Scientist: A loop tyrosine, with a second tyrosine beside it and a tryptophan nearby, marks this site on the low molecular weight protein-tyrosine-phosphatase of Streptomyces coelicolor.

The target sequence is MTYRVCFVCTGNICRSPMAEAVFRARVEDAGLGHLVEADSAGTGGWHEGEGADPRTEAVLADHGYGLDHAARQFQQSWFSRLDLVVALDAGHLRALRRLAPTERDAAKVRLLRSYDPAVAGGDLDVPDPYYGGRDGFEECLEMVEAASTGLLAAVREQVEGRAA

The starting minibinder is RRRRLTEAELREIDALFEELKRVVMARGTPRAAAIIRGIDEDREKVRHLDGVLPEDIKETIRAQIRKYQ

Modelled complex:
């Protein structure tokens, strides 16, 4: 039985595929690939079936991450199979919690940057880079990387407690 | 880069979003309704963006327009 994490932004072409790629790499590097699964989705369906944004692909490739991706819209029924739903910003958090069929499922939704200890008391959103230039995508990657360290630690604690 | 968009910049951006909706509707994709909803949401989001260059916004929309032509 695996611990299932889904990253969610709006279109599932920029922020959430980037988070998926980074976190998956961290899971594999930690030797947790058999215990933890990661994927991603969007709150909207605009880009359903498309690959990641070319700018997302470029930034990931330049920093040594791989990604094989097709955009998909997050479905209410997925809550039952997911252990953690990671929202990229407060708007995504609210939308996902409204979609959740129960309070237990709503509690699965957490902000990505809540796992970044350096952002205590600050802005927990990962800004949408879609309408900006390359710098916005680099900044998104930096935020994702910083949060992924704390996220990995939290997920490891869950899977170790689960196995105990 | 906490600069707000000017009224002139907003008008240019609005015109590009209207053109994008038009090409999406003309294309006749089965997902047109979902795409239009996404465009309307992004139009509202863009009005409140800080620190993003107007030319980057416009080029992003232009790239989308080309995708549906």
């Amino acid at each position: 039985m695996t611990y299932r994490v889904c990253f969610v932004c709006t279109g599932n072409i920029c922020r959430s595929p980037m988070a998926e790629a980074v976190f998956r790499a961290r899971v594999e590097d930690a030797g947790l690939g058999h215990l933890v699964e990661a994927d991603s989705a969007g709150t909207g369906g605009w880009h359903e079936g498309e690959g990641a944004d070319p700018r997302t692909e470029a930034v990931l490739a330049d920093h040594g991450y791989g990604l094989d991706h097709a955009a998909r819209q997050f479905q209410q029924s997925w809550f039952s199979r997911l252990d953690l739903v990671v929202a990229l910003d407060a708007g995504h958090l609210r939308a996902l919690r409204r979609l959740a069929p129960t309070e237990r499922d709503a509690a699965k939704v957490r902000l990505l940057r809540s796992y970044d200890p350096a952002v205590a008391g600050g802005d927990l959103d990962v800004p949408d880079p879609y309408y900006g230039g390359r710098d916005g995508f680099e900044e998104c990657l930096e935020m994702v990387e910083a949060a992924s360290t704390g996220l990995l630690a939290a997920v490891r604690e869950q899977v170790e407690g689960r196995a105990a | 880069r906490r600069r707000r968009l000017t009224e002139a910049e907003l008008r240019e951006i609005d015109a590009l979003f209207e053109e994008l909706k038009r090409v999406v509707m003309a294309r006749g994709t089965p997902r047109a309704a979902a795409i239009i909803r996404g465009i309307d949401e992004d139009r509202e989001k863009v009005r409140h963006l800080d620190g993003v260059l107007p030319e980057d916004i416009k080029e992003t929309i232009r790239a989308q327009i080309r995708k549906y032509q």

How do they meet?

Colleague: Every structure and binding effect here comes from computation, not measurement. That tyrosine, target Tyr131, lies against binder Phe17, Asp42, Val46 and Ile57. Target Tyr130 meets binder Thr60 and Gln64, while target Trp46 rests against binder Leu20, Ile35 and Ile39.

Scientist: Does Val52Phe reduce the binder's affinity?

Colleague: No, predicted affinity stays about the same. In a binder loop, valine only grazes target Tyr131 and Gly132, whereas the larger phenylalanine lies against both. Binder Arg31, however, loses contact with target Glu48. The starting design stays.

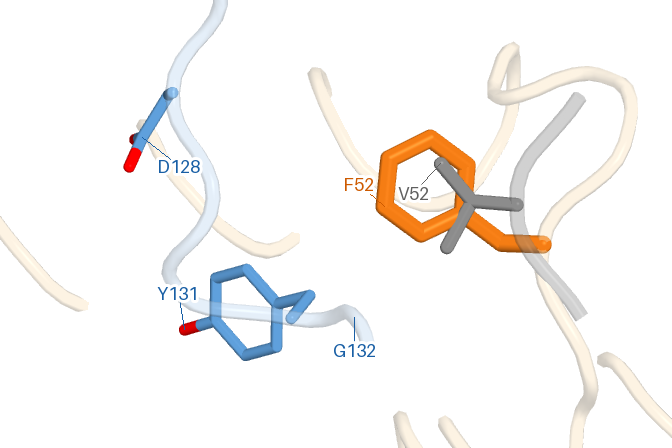
Val52Phe is shown with the old side chain gray, the new one orange, and target Asp128, Tyr131 and Gly132 blue. Only one of the repeated predictions is pictured each time, with dashes for its possible hydrogen bonds; the text counts only contacts that most of the models share.

Scientist: Are Ile39Tyr, Asp56His, Thr60Met and Gln64Met together likely to hurt the interaction?

Colleague: Yes, they are predicted to hurt it badly, and are dropped. Methionine cannot reproduce the hydrogen bonds from binder Thr60 and Gln64 to target Tyr130, and tyrosine may crowd target Trp46. That is inference, since the variant has no reliable modelled placement.

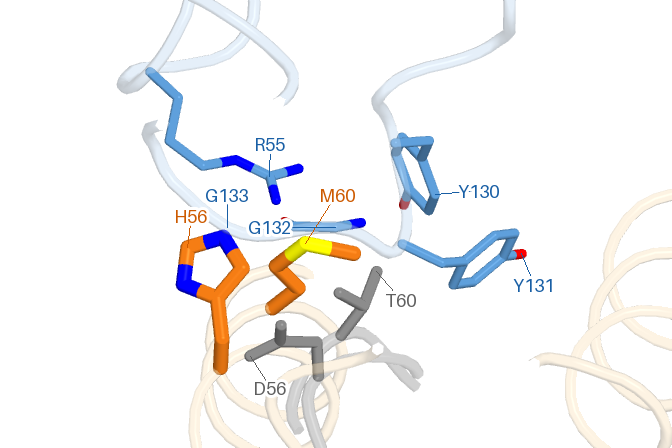
Thr60Met and Asp56His are shown with target Arg55, Tyr130, Tyr131, Gly132 and Gly133.

Scientist: Does binding survive Asp56Tyr, Ile57Trp, Thr60Leu and Lys67His intact?

Colleague: No, predicted binding weakens greatly, so the starting design stays. All four sit in helix 3, where Ile57 had a backbone hydrogen bond with target Tyr131 and Lys67 a salt bridge with target Glu50. Added bulk and lost charge may matter, but the new arrangement is too uncertain to tell.

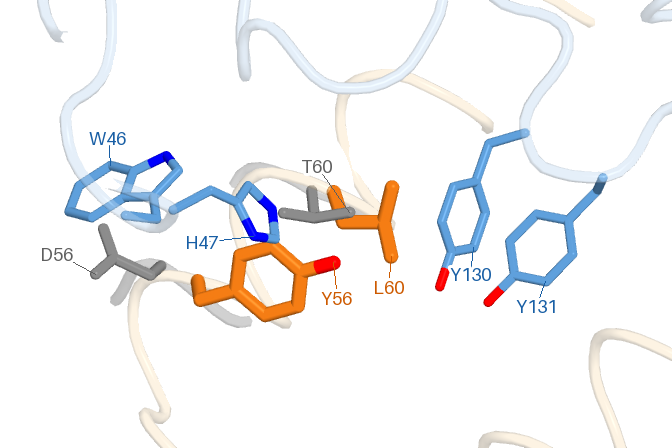
Thr60Leu and Asp56Tyr appear with target Trp46, His47, Tyr130 and Tyr131, the old binder overlaid on the new pose.

Scientist: Is the variant with Ile39Val, Asp56Asn, Thr60Val and Lys67Arg worth pursuing?

Colleague: No, it is predicted to bind far worse, with no dependable bound structure. The replacements look conservative, but valine lacks the hydroxyl that lets binder Thr60 bond to the backbone of target Tyr130. No single replacement can be blamed.

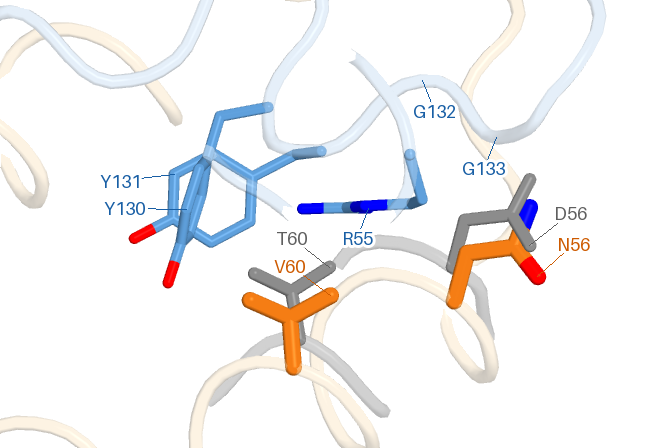
Thr60Val and Asp56Asn are shown with target Arg55, Tyr130, Tyr131, Gly132 and Gly133.

Scientist: What is the expected effect of Asp42Glu, Lys45Tyr, Asp56Glu and Thr60Leu?

Colleague: Binding is expected to change little, so none is kept. In helix 2, Tyr45 gives up lysine's salt bridge with target Asp128 and leans on target Tyr131. Binder Glu42 keeps the hydrogen bond to that tyrosine but brings its negative charge near Asp128. Binder positions 60 and 64 both lose their hydrogen bonds to target Tyr130. Gains and losses may cancel.

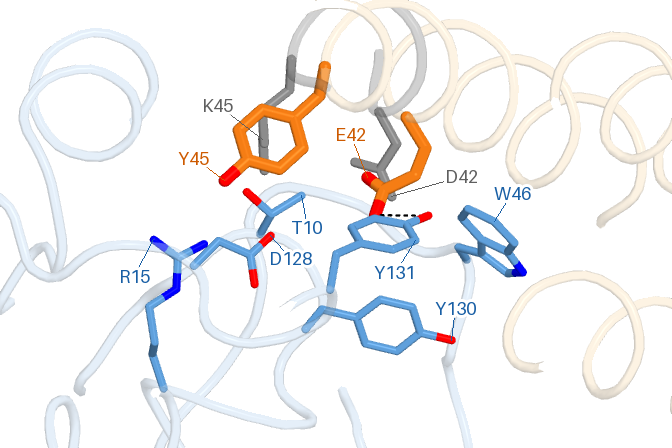
Asp42Glu and Lys45Tyr are shown with target Arg15, Trp46, Asp128, Tyr130 and Tyr131.

Scientist: Do Phe17Gln, Leu20Tyr, Arg31Leu and Val52Tyr reduce affinity?

Colleague: Yes, they reduce predicted affinity and are set aside. Leucine in helix 2 loses Arg31's hydrogen bonds to the backbone of target Gly45 and Trp46, and binder Lys45 loses its salt bridge. Binder Gln17 gains a hydrogen bond to target Tyr131, and binder Tyr52 one to the backbone of target Asp128, apparently without making up the difference.

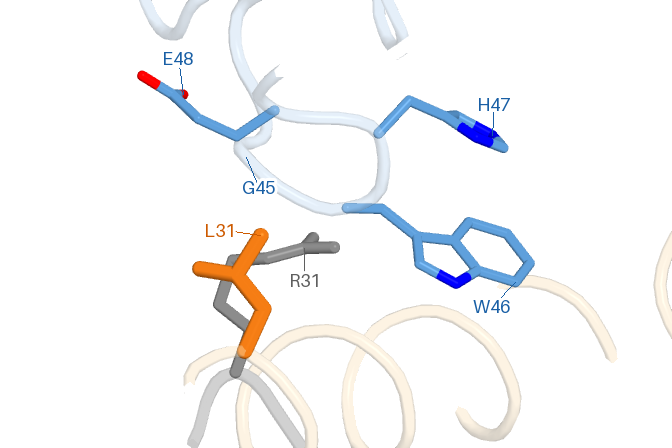
Arg31Leu is shown with target Gly45, Trp46, His47 and Glu48.

Scientist: Is Lys45Tyr alone likely to hurt the interaction?

Colleague: No, it is predicted to help greatly, and this becomes the best design so far. The lysine paired with target Asp128 but also sat near the positive charge of target Arg15. Tyrosine holds Asp128 through a hydrogen bond and sets its ring against target Tyr131, while binder Asp42 gains contact with target Trp46. Less repulsion and more packing plausibly explain the gain.

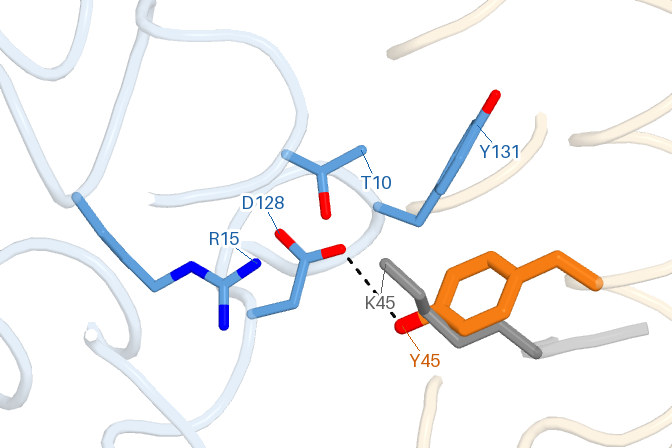
Lys45Tyr is shown with target Thr10, Arg15, Asp128 and Tyr131.

Scientist: Does that design's binding survive Ala34Val, Ile39Val, Asp40Glu and Leu53Lys intact?

Colleague: Yes, and predicted binding improves, so all four are carried forward. In helix 2, Val34 reaches target Gly45, where alanine made no lasting contact, and the smaller Val39 still meets target Trp46. Binder Thr60 gains a hydrogen bond to target Arg55, while binder Glu40 and Lys53 stay off the interface. Covering the glycine may help, but that effect is not isolated.

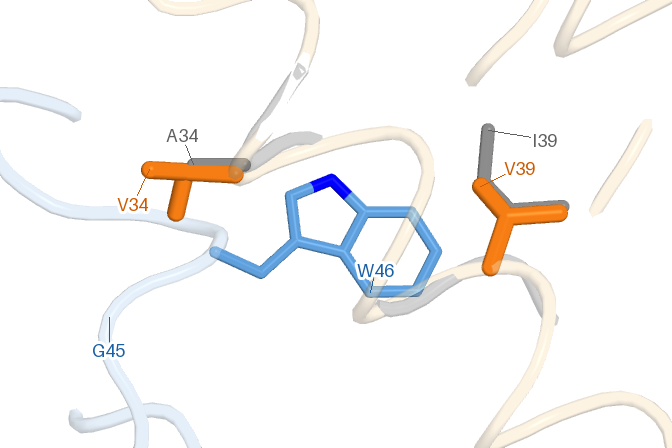
Ile39Val and Ala34Val are shown with target Gly45 and Trp46.

Scientist: Is a variant adding Asp42Arg, Asp56Gln, Ile57Trp and Gln64Ile worth pursuing?

Colleague: No, its computed binding is far worse. All four original residues made hydrogen bonds to the target loop running from Tyr130 to Gly133. Reversing a charge, adding bulk and removing an amide could disrupt that network, though the new contacts cannot be trusted.

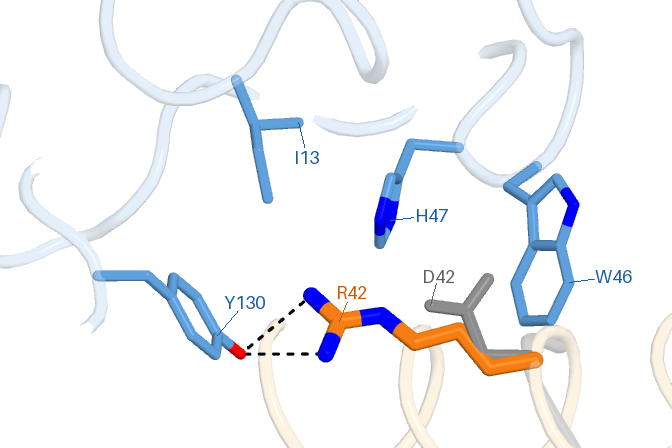
Asp42Arg appears with target Ile13, Trp46, His47 and Tyr130, the old binder overlaid on the new pose.

Scientist: What should I expect from Arg2Lys with Val52Phe?

Colleague: They are expected to enhance binding slightly, and both are kept. Binder Phe52 again settles against target Tyr131 and Gly132, while binder position 2 has no lasting contact either way. The ring may contribute, but Val52Phe alone made no clear difference to the starting design, so any benefit seems small or dependent on context.

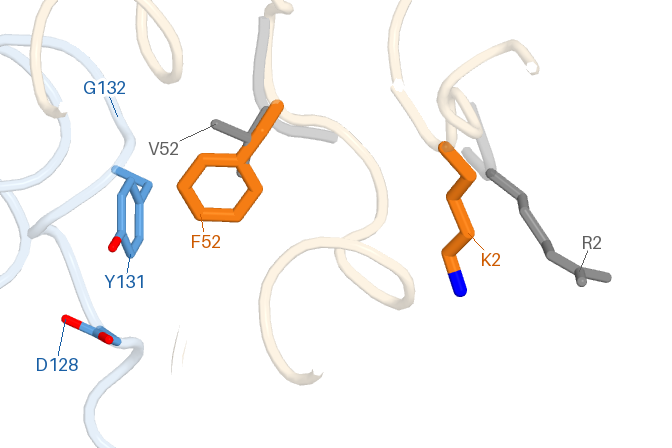
Val52Phe and Arg2Lys are shown with target Asp128, Tyr131 and Gly132.

Scientist: Do Met25Leu and Arg43Gln reduce affinity?

Colleague: Yes, predicted affinity falls sharply, and the pair is dropped. The binder can no longer be placed reliably, yet neither Met25 in helix 1 nor Arg43 in helix 2 consistently touched the target. The contacts do not explain this.

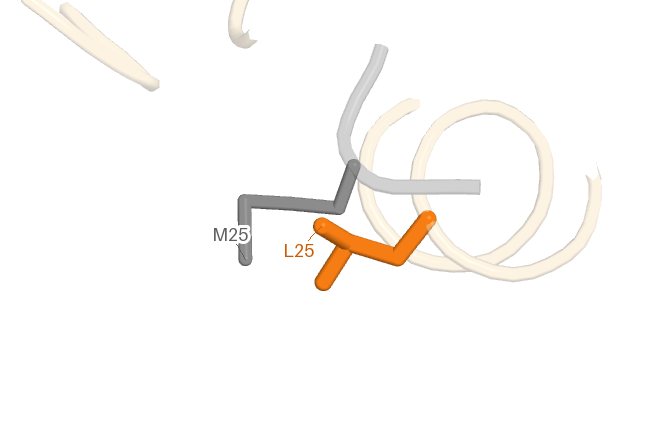
Met25Leu appears with the old binder overlaid on the new pose and no target residue near enough to draw.

Scientist: Is going back with Tyr45Lys likely to hurt?

Colleague: No, the modelled interaction stays about the same, and Tyr45 remains in place. Lysine restores the salt bridge with target Asp128, while binder positions 45 and 49 lose contact with target Tyr131. This time no close approach to target Arg15 appears, which may be why lysine is tolerated. Tyrosine's advantage seems to depend on the surrounding design.

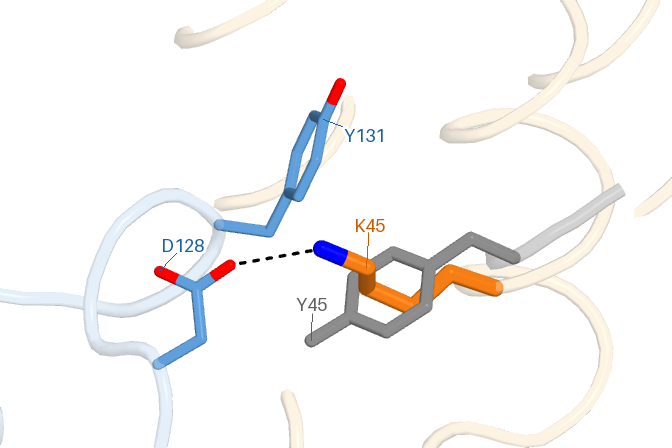
Tyr45Lys is shown with target Asp128 and Tyr131.

Scientist: Does binding survive Met25Leu, Arg27Ala, Arg37Gln and Asp50Leu intact?

Colleague: Yes, and it is predicted to improve, making this the best design so far. These positions, in helices 1 and 2 and a loop, have no persistent target contact before or after, so the interface offers no explanation. Met25Leu is evidently tolerated here, which points to Arg43Gln, or that pairing, for the earlier loss.

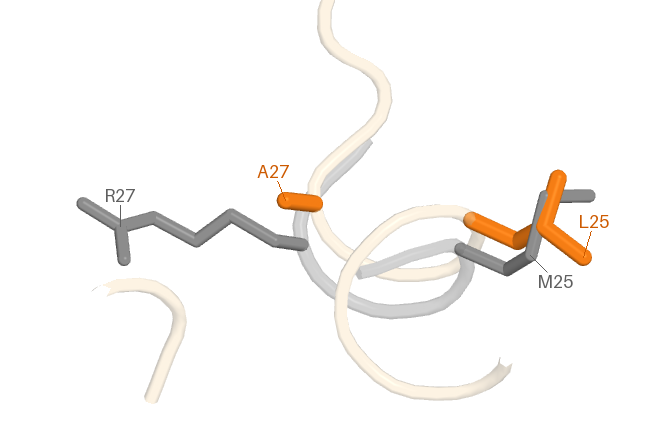
Met25Leu and Arg27Ala are shown with no target residue near enough to draw.

Scientist: Is the variant with Ile35Trp, Val46Met, Phe52Met and Ile57Phe worth pursuing?

Colleague: No, it is predicted to bind far worse. Binder Ile35 lay against target Trp46, and the other three against target Tyr131. Larger side chains at 35, 46 and 57 may overfill the space around those rings, but the modelled complex is too uncertain to confirm that.

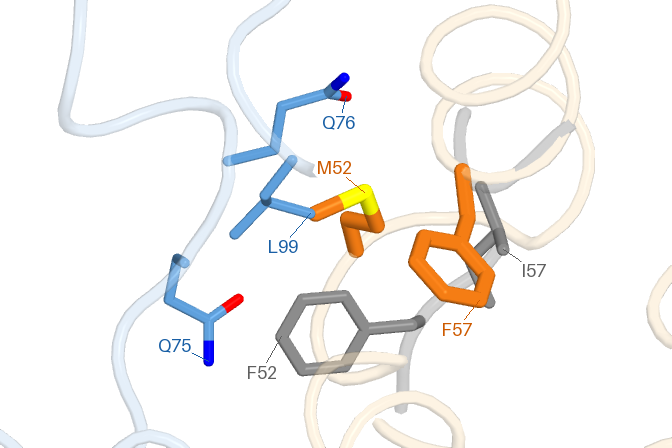
Phe52Met and Ile57Phe appear with target Gln75, Gln76 and Leu99, the old binder overlaid on the new pose.

Scientist: Which design is best overall?

Colleague: The one carrying Arg2Lys, Met25Leu, Arg27Ala, Ala34Val, Arg37Gln, Ile39Val, Asp40Glu, Lys45Tyr, Asp50Leu, Val52Phe and Leu53Lys. It is predicted to bind far better than the start, with a confidently modelled interface.

Its sequence is RKRRLTEAELREIDALFEELKRVVLAAGTPRAAVIIQGVEEDREYVRHLLGFKPEDIKETIRAQIRKYQ

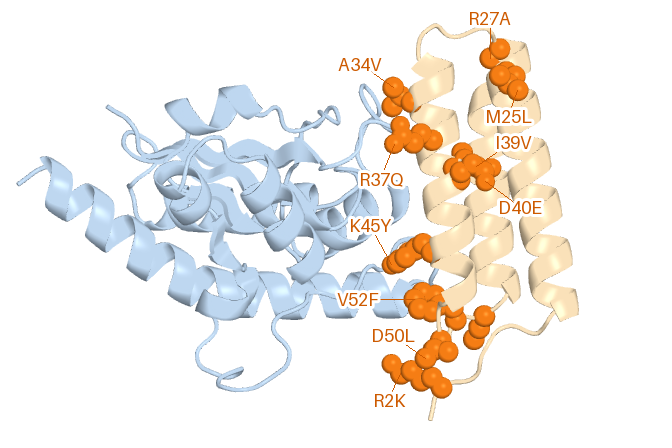
The whole final complex shows the target pale blue, the binder pale orange, and side chains that differ from the start as orange spheres.

Scientist: So what does this target want from a binder?

Colleague: The predictions favor a fitted, mostly hydrophobic surface around its aromatic rings. Binder Phe17, Tyr45, Val46, Leu49, Phe52 and Ile57 surround target Tyr131. The aliphatic binder residues Leu20, Ile35 and Val39 support target Trp46, with binder Val34 covering target Gly45.

They also favor keeping the binder's polar partners: Arg31 for the backbone of target Gly45 and Trp46, Asp42 for target Tyr131, Thr60 and Gln64 for target Tyr130, and Lys67 for target Glu50. At binder position 45, tyrosine bonds to target Asp128 without adding positive charge near target Arg15, although lysine does about as well in a later design.

They disfavor enlarging several of the packing residues together, or replacing several of the hydrogen-bonding residues at once, though these grouped changes do not show any one position to be indispensable. Replacements away from the interface also need checking, since they can move predicted binding in either direction.